Student: The target is a DUF3892 domain-containing protein from Flavobacterium.

Target sequence: MERYYISQVRKDIHGVVTDVMLHFSNSQTLSIIGIKNTAFVIQLINSGNSVYTMIWGYPTWHSGAEVSVVRSADGRSYLRTNRNQNDRDNLDNLFPLQN

Starting nanobody, numbered sequentially: EVQLVESGGGLVQAGGSLRLSCAASGFTSPILIMYWYRQAPGKEREWVAAIDTGGKAAYADSVKGRFTISRDNSKNTVYLQMNSLKPEDTAVYYCNVVTLRGPNGWDPYWGQGTQVTVSS

Here is the predicted structure of the unmutated complex.
């Protein structure tokens, strides 16, 4: 199954994801796309591609939650995982990209 | 048994160079991506560089142009060439590898780290 994965994120001062480390997999491989901004990832999702987090959990990495495009009240689009009322967004659990 | 052994750290003056190595052994699954991370005292561990099996590399902005990651797939070894070192590069450097567990299944492994100290 072909998927994109986010392993790391950069956030602005408000905690909003701005950039990601992006990977591609055909289920047997895992390659690097590179550091991409949120707009690039939004376009991937809107074009019908699947994007997941790679959750680091000692001692393993696992497929995390599927990443979705969410539109805020001000009309801007941003990235979130799972819209559960009580769960933290899996993007918040990723290693930071260094500034 | 699975082992990751970092080496090549040490004390170096600002502007100097070091080459780190991480040798992976005992793995029965393919190593897909190899990473370098670093952690300075009192700070969170941060990503430095990554390289995939095809040799495609990516770098944190703070090291781009100064550090070069490479790998030797026949030896399951990743290298980090660090040039133009700055005091802010002082940290323990960790090797991390990701292996295939199954379809869309990934297992990470961490080394014990090697100390890099850059004096001004």
């Amino acid at each position: 199954m072909e998927r994109y994965y986010i392993s790391q994120v950069r956030k602005d001062i408000h905690g909003v994801v701005t950039d990601v480390m992006l990977h591609f997999s055909n289920s047997q491989t895992l390659s690097i796309i590179g550091i991409k901004n949120t707009a690039f990832v939004i376009q991937l999702i809107n074009s019908g591609n699947s994007v997941y987090t790679m959750i680091w959990g000692y001692p393993t990495w696992h497929s995390g939650a599927e990443v979705s495009v969410v539109r805020s009240a001000d009309g801007r689009s941003y990235l979130r995982t799972n819209r559960n009322q009580n769960d933290r967004d899996n993007l918040d659990n990723l290693f930071p990209l260094q500034n | 048994e699975v082992q990751l052994v970092e080496s090549g750290g040490g004390l170096v003056q600002a502007g100097g160079s070091l080459r780190l190595s991480c040798a992976a052994s005992g793995f029965t699954s393919p190593i897909l991506i190899m990473y370098w991370y670093r952690q300075a005292p009192g700070k969170e561990r941060e990503w430095v560089a990554a390289i995939d099996t095809g040799g495609k590399a990516a770098y944190a902005d703070s090291v781009k142009g100064r550090f070069t990651i490479s790998r030797d797939n026949s030896k399951n070894t990743v290298y980090l060439q660090m040039n133009s070192l700055k005091p802010e590069d002082t940290a323990v450097y960790y090797c991390n590898v990701v292996t295939l567990r199954g379809p869309n299944g990934w297992d990470p492994y961490w080394g014990q780290g090697t100390q890099v100290t850059v004096s001004s």

All structures and binding effects here are computed, not measured.

The first variant is Y35L/D52N/L100Y. In the binder, Y35 grazes the target's S7, Q8 and H23, and L100 contacts its Q28. D52 lies against target S31 and I32, hydrogen bonding to the I32 backbone. What happens?

Tutor: It is predicted to bind more weakly than the starting design, which remains our template, the best so far. No reliable pose emerges, and the three mutations cannot be judged separately.

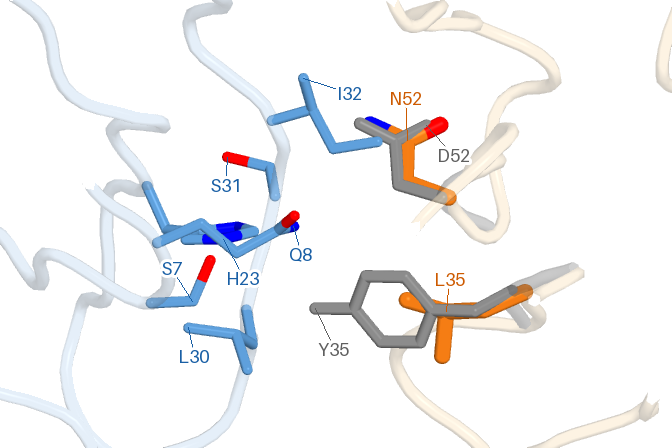
D52N and Y35L near target H23, S31 and I32, with old side chains gray, new ones orange and target residues blue. The close-ups each come from a single predicted structure, whose polar contacts are dashed; only those that persist from model to model count as bonds in the text.

Student: What about I33V/Y59N/D107A/P108V? Binder I33 rests on target H23 and L30, and P108 on T60 and W61. Y59 and D107 have no lasting contacts.

Tutor: Predicted affinity falls, and the binder's placement is uncertain. Valine is shorter than isoleucine and may reach L30 less well, but any of the mutations could be responsible.

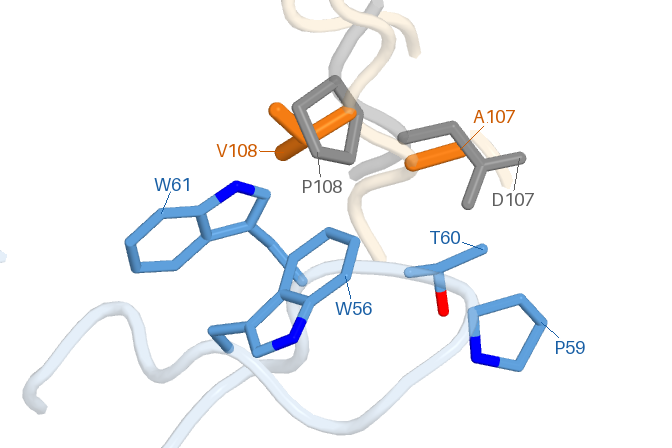
P108V and D107A near target W56, P59, T60 and W61.

Student: And D52I alone, replacing the CDR2 aspartate that bonds to the target's I32 backbone?

Tutor: The calculation disfavors it and finds no dependable pose. Isoleucine's side chain cannot hydrogen bond, so the likely cost is that polar link to the target strand, even though the neighboring I32 side chain is hydrophobic.

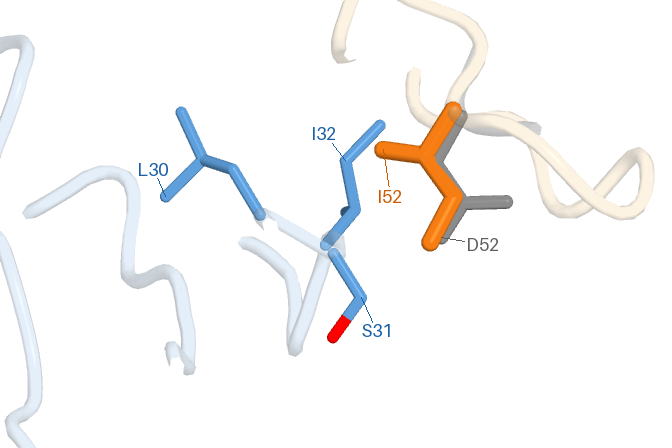
D52I beside target L30, S31 and I32.

Student: T99S/L100W/W106D/D107W is all in CDR3. L100 touches target Q28, and W106 lies against Y5, S25, L30 and M54. T99 and D107 make no persistent contact.

Tutor: This variant is predicted to bind more tightly and becomes the template. The pose shifts. W100 now covers target Y5, L30, M54 and H62, much of the old W106 site, while W107 meets W56 and R88. S99 hydrogen bonds to target T60 through backbone, and D106 pairs backbones with Y58. Binder V2 and L4 reach target P59 and Y58, respectively, while P108 leaves T60 and W61. The relocated tryptophans plausibly let the loop cover more aromatic surface, though the credit belongs to the whole set.

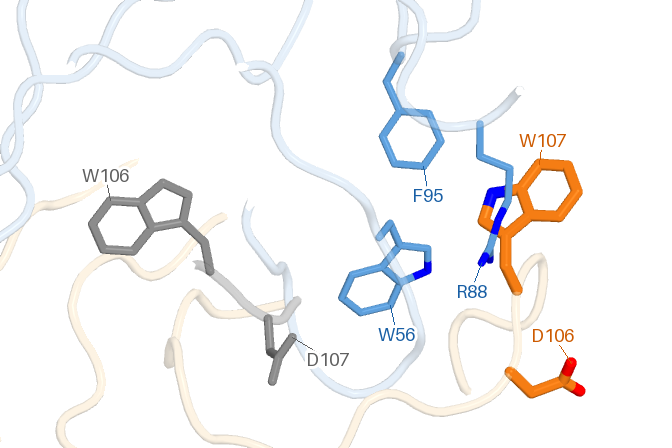
W106D and D107W near target W56, R88 and F95, with the old binder laid onto the new pose.

Student: Next is D52G/N96G/S99D/P103E. D52 still holds target I32, and S99 bonds to T60. N96 contacts W56 and hydrogen bonds to W61, while P103 touches P59 and has a backbone bond with H62.

Tutor: Predicted affinity drops sharply, with no trustworthy pose. The glycines remove polar side chains that were in use, and the new acids may be costly to bury. Either could contribute.

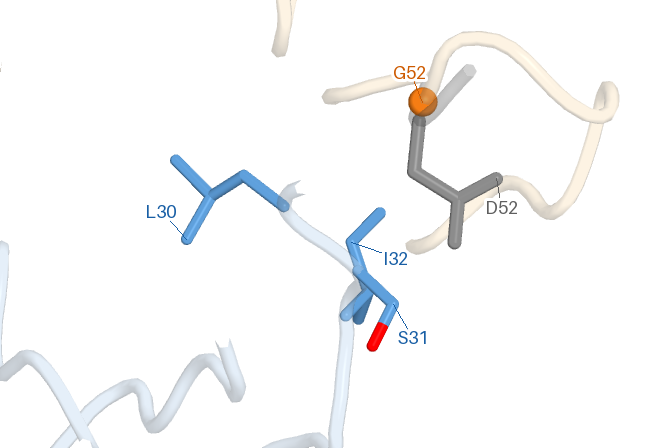
D52G beside target L30, S31 and I32.

Student: How does N96D/G105E/W107Y fare? N96 sits against target W56 and W61, G105 pairs backbones with G57, and W107 contacts W56 and R88.

Tutor: The modelled interface deteriorates. D96 keeps W56 but loses W61, E105 only brushes Y58, and Y107 lies on Y58 instead of W56 and R88. Binder Y109 also loses its backbone bond to target W56. Aspartate lacks asparagine's hydrogen bond donor and tyrosine is smaller than tryptophan, which may together loosen the loop's hold.

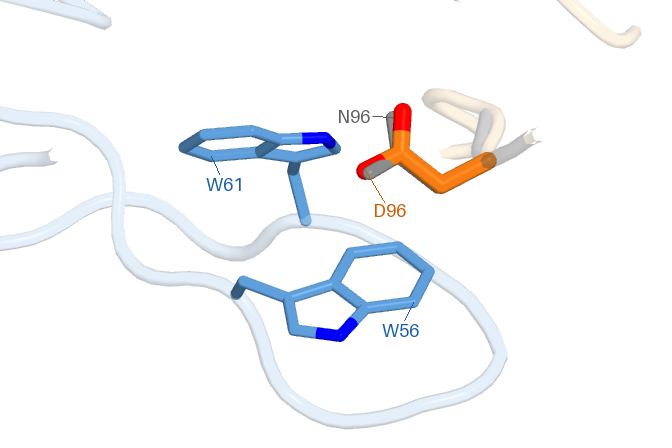
N96D beside target W56 and W61.

Student: Consider L32P/N96H/G105W/Y109G. L32 touches target L30, N96 bonds to W61, and G105 to G57. Y109 rests on Y58 and has that backbone bond with W56.

Tutor: It is predicted to bind much more weakly, and no pose is convincing. Tryptophan may crowd the space glycine occupied, while Y109G removes the ring lying on target Y58. The individual effects are unknown.

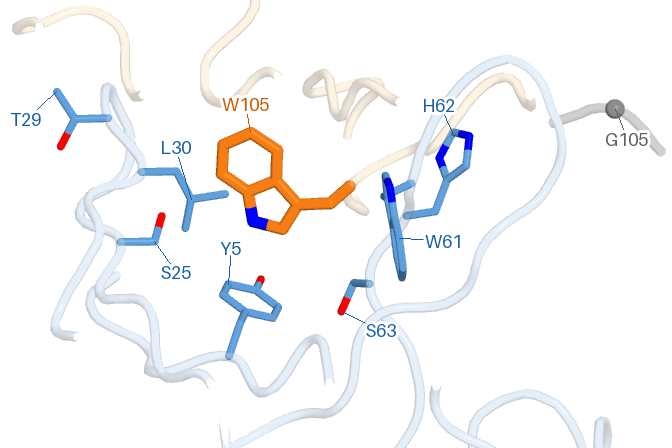
G105W near target L30, W61, H62 and S63.

Student: What of K56W/A57R/W100F/Y109M? Binder K56 hydrogen bonds to the target's I32 backbone, and A57 skims I32. W100 covers Y5, L30, M54 and H62, and Y109 lies on Y58.

Tutor: The calculation strongly disfavors it, leaving the binding geometry unresolved. Losing the lysine's amino group and shrinking the ring at 100 are possible causes, but nothing separates them from the other mutations.

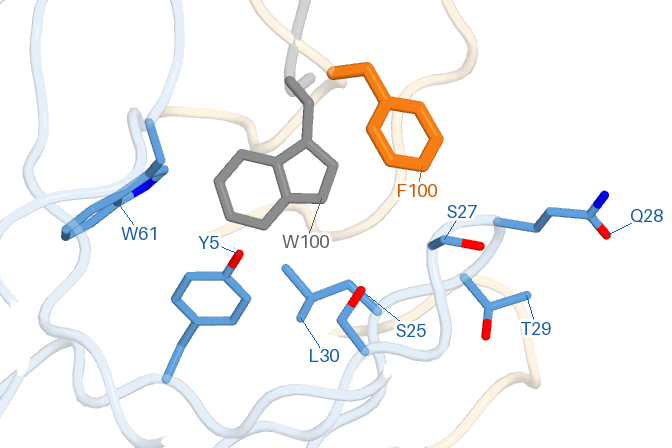
W100F near target Y5, L30 and W61.

Student: Then Y35N by itself. In this template, Y35 hydrogen bonds to target H23 and presses against H23 and W61.

Tutor: Predicted affinity falls steeply, and the binder finds no settled position. This mutation alone is enough. Asparagine can hydrogen bond, but it is short and polar, so it probably cannot fill the space a ring occupies between those aromatic residues.

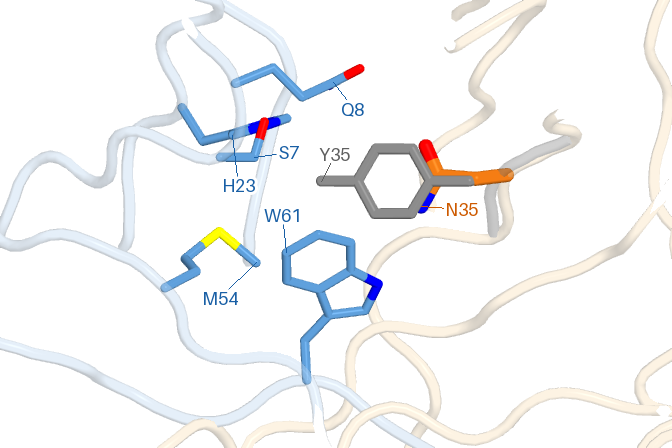
Y35N near target Q8, H23 and W61.

Student: And F27L/D52I/N104S? F27 rests on target P59, D52 bonds to I32, and N104 touches H62.

Tutor: This is predicted to bind far more weakly, without a credible pose. D52I was already disfavored alone, so the result says little about the other two.

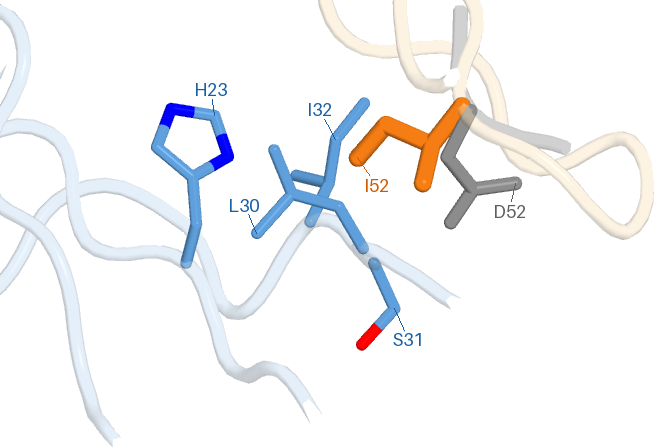
D52I near target H23, L30, S31 and I32.

Student: Now A58L/G105R/D106F/W107D. Binder A58 touches target I32. G105 and D106 pair backbones with G57 and Y58, and W107 contacts W56 and R88.

Tutor: The modelled interface deteriorates badly, and no pose can be trusted. Rewriting three consecutive residues may disrupt the backbone pairing. Aspartate might seem a partner for target R88, but it cannot replace tryptophan's broad surface against W56.

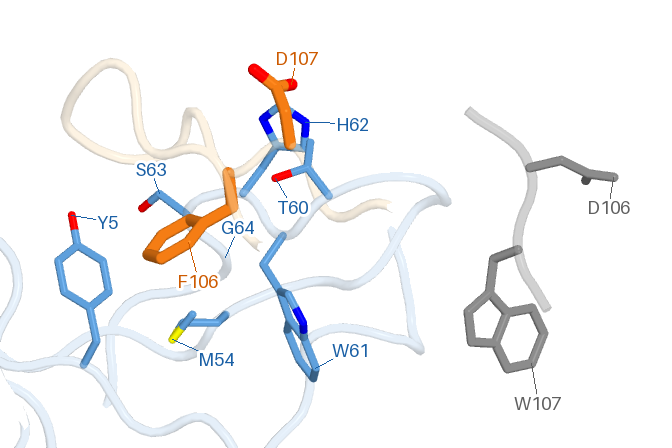
D106F and W107D near target T60, W61 and H62.

Student: What about F27Y/L32H/A58M/G105P? F27 sits on target P59, L32 on L30 and A58 on I32, while G105 has its backbone bond to G57.

Tutor: Predicted affinity rises, and this becomes the template. Y27 stays on target P59 and adds a hydrogen bond to its backbone. H32 contacts T29 and L30 and bonds to the L30 backbone. M58 extends along I32, G34 and I35, and P105 nestles against G57 and H62. Binder W47 gains a backbone bond to target Q98, although K56, N96 and Y109 lose hydrogen bonds. Added polar groups, methionine's reach and a stiffer loop could each help; none is tested alone.

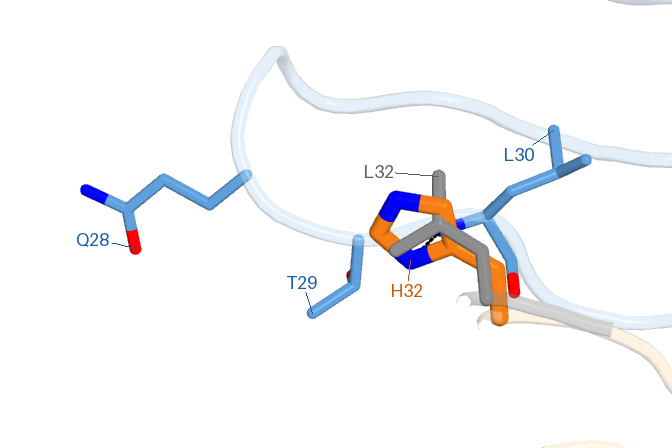
L32H beside target Q28, T29 and L30.

Student: Next, D52L/N96M/P105H. D52 bonds to target I32, N96 lies against W56 and W61, and P105 against G57 and H62.

Tutor: It is strongly disfavored by the calculation, with no clear pose. Like isoleucine, leucine cannot supply the side-chain bond at 52, though the CDR3 mutations may also cost something.

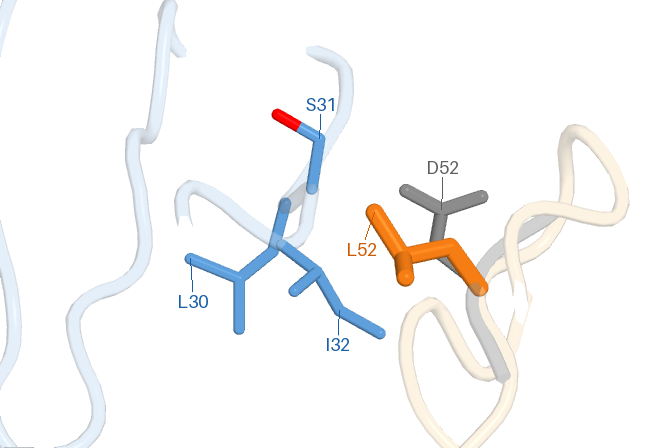
D52L beside target L30, S31 and I32.

Student: How about P103T/D106R/Y109L? P103 touches target P59, D106 pairs backbones with Y58, and Y109 rests on Y58.

Tutor: Predicted affinity falls. T103 merely brushes target H62, and R106 skims G57 and Y58 without the pairing. L109 keeps Y58 and bonds through backbone to W56, and N96 regains its bond to W61. However, binder V97 loses its backbone pairing with W61, W47 its bond to Q98, and M58 its contact with I32. Poorer backbone alignment along CDR3 may outweigh the gains.

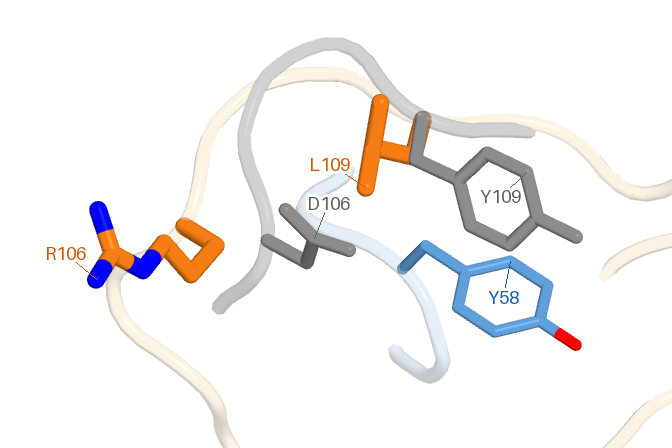
Y109L and D106R near target Y58.

Student: And Y35M/D52M/P105Q/Y109M? Y35 contacts target H23 and W61, D52 bonds to I32, P105 meets G57 and H62, and Y109 lies on Y58.

Tutor: The variant is predicted to bind much more weakly, and its placement is unreliable. It removes both the ring at 35 and the aspartate at 52, positions where single mutations were already costly. Flexible methionine probably substitutes poorly for either.

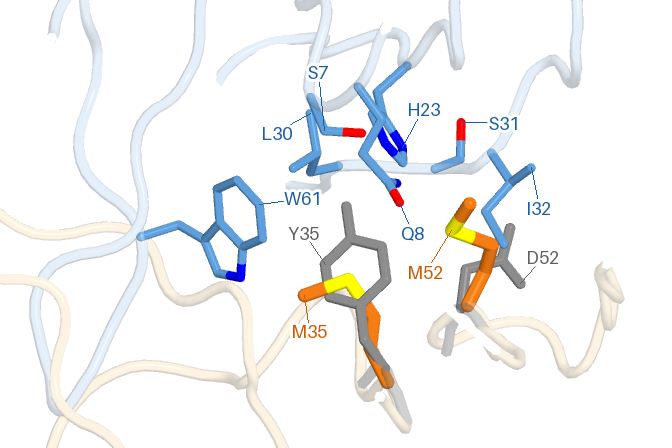
Y35M and D52M near target H23, I32 and W61.

Student: What does P108G do? In this template, P108 has no stable contact with the target.

Tutor: The modelled interface improves, so G108 joins the template. Glycine makes no lasting contact either, but binder N96 regains its bond to target W61, Y109 regains its backbone bond to W56, and W107 reaches H62. The effect appears indirect: a freer backbone probably lets the neighbors settle into place.

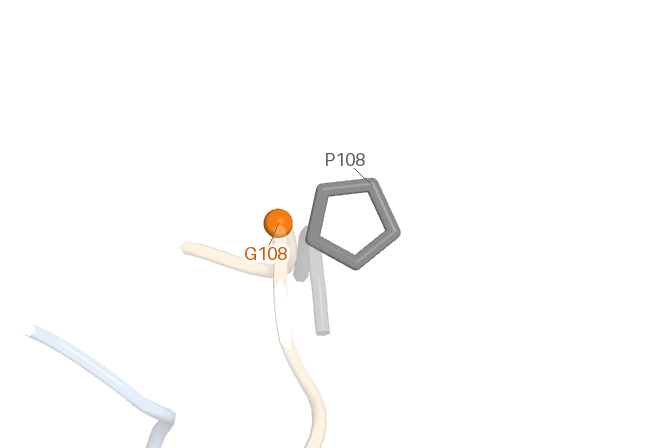
P108G, with no target residue close enough to be drawn.

Student: Then Y35F/P103F/Y109F. Y35 hydrogen bonds to target H23 and contacts W61, P103 touches P59, and Y109 lies on Y58 with a backbone bond to W56.

Tutor: The calculation favors it, and all three are kept. F35 stays against target H23 and W61 without the hydrogen bond, suggesting that the ring matters more than the hydroxyl. F103 covers T60 as well as P59, and F109 preserves the tyrosine's contacts. Binder H32 loses its bond to L30, and M58 its contact with I32. The wider coverage at 103 may help, but it is not isolated.

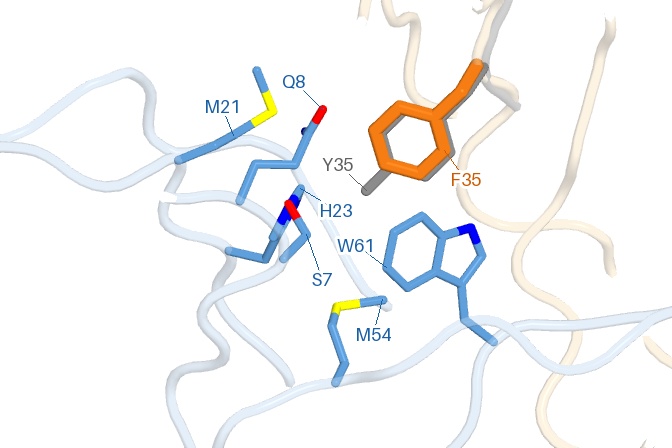
Y35F near target M21, H23, M54 and W61.

Student: Which design is best overall?

Tutor: This last one, which is predicted to bind far more tightly than the start and has a confidently modelled interface.

Final sequence: EVQLVESGGGLVQAGGSLRLSCAASGYTSPIHIMFWYRQAPGKEREWVAAIDTGGKAMYADSVKGRFTISRDNSKNTVYLQMNSLKPEDTAVYYCNVVSWRGFNPDWGFWGQGTQVTVSS

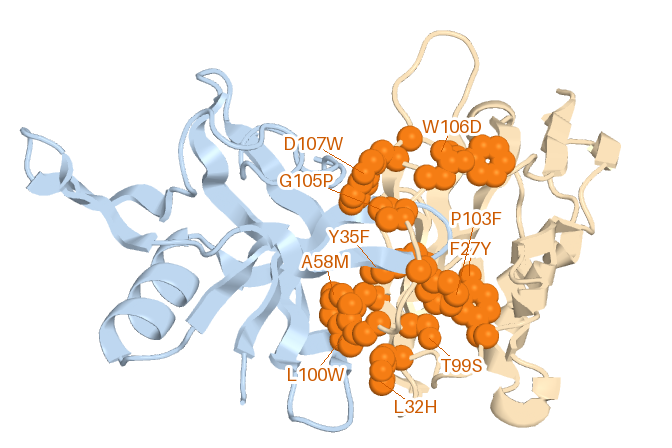
The final complex, with the target pale blue, the binder pale orange and side chains that differ from the start as orange spheres.

Student: So what does this target want from a binder?

Tutor: The predictions favor broad coverage of its aromatic stretch from W56 to H62. The binder supplies large rings there, with W100 also reaching target Y5 and L30, W107 reaching R88, and Y27, F103 and F109 lying on P59 or Y58. Backbone hydrogen bonds from binder positions 97, 99, 106 and 109 line the loop up, with N96 bonding to W61, compact proline at 105 and flexible glycine at 108.

Beside that stretch, they favor an aromatic ring at binder 35 against target H23 and W61, aspartate at 52 for the I32 backbone, and a long hydrophobic residue at 58 for G34 and I35. The unchanged framework contributes too: Y37, W47 and W110 cover target Q8, M21, F95 and L97, while E46 and S62 bond to Q98.

The predictions argue against a small polar residue at 35, a hydrophobic one at 52, and proline at 108 in this pose. Replacing N96, shrinking either CDR3 tryptophan or putting a large side chain at 105 also looks unfavorable, though that evidence comes only from combined mutations.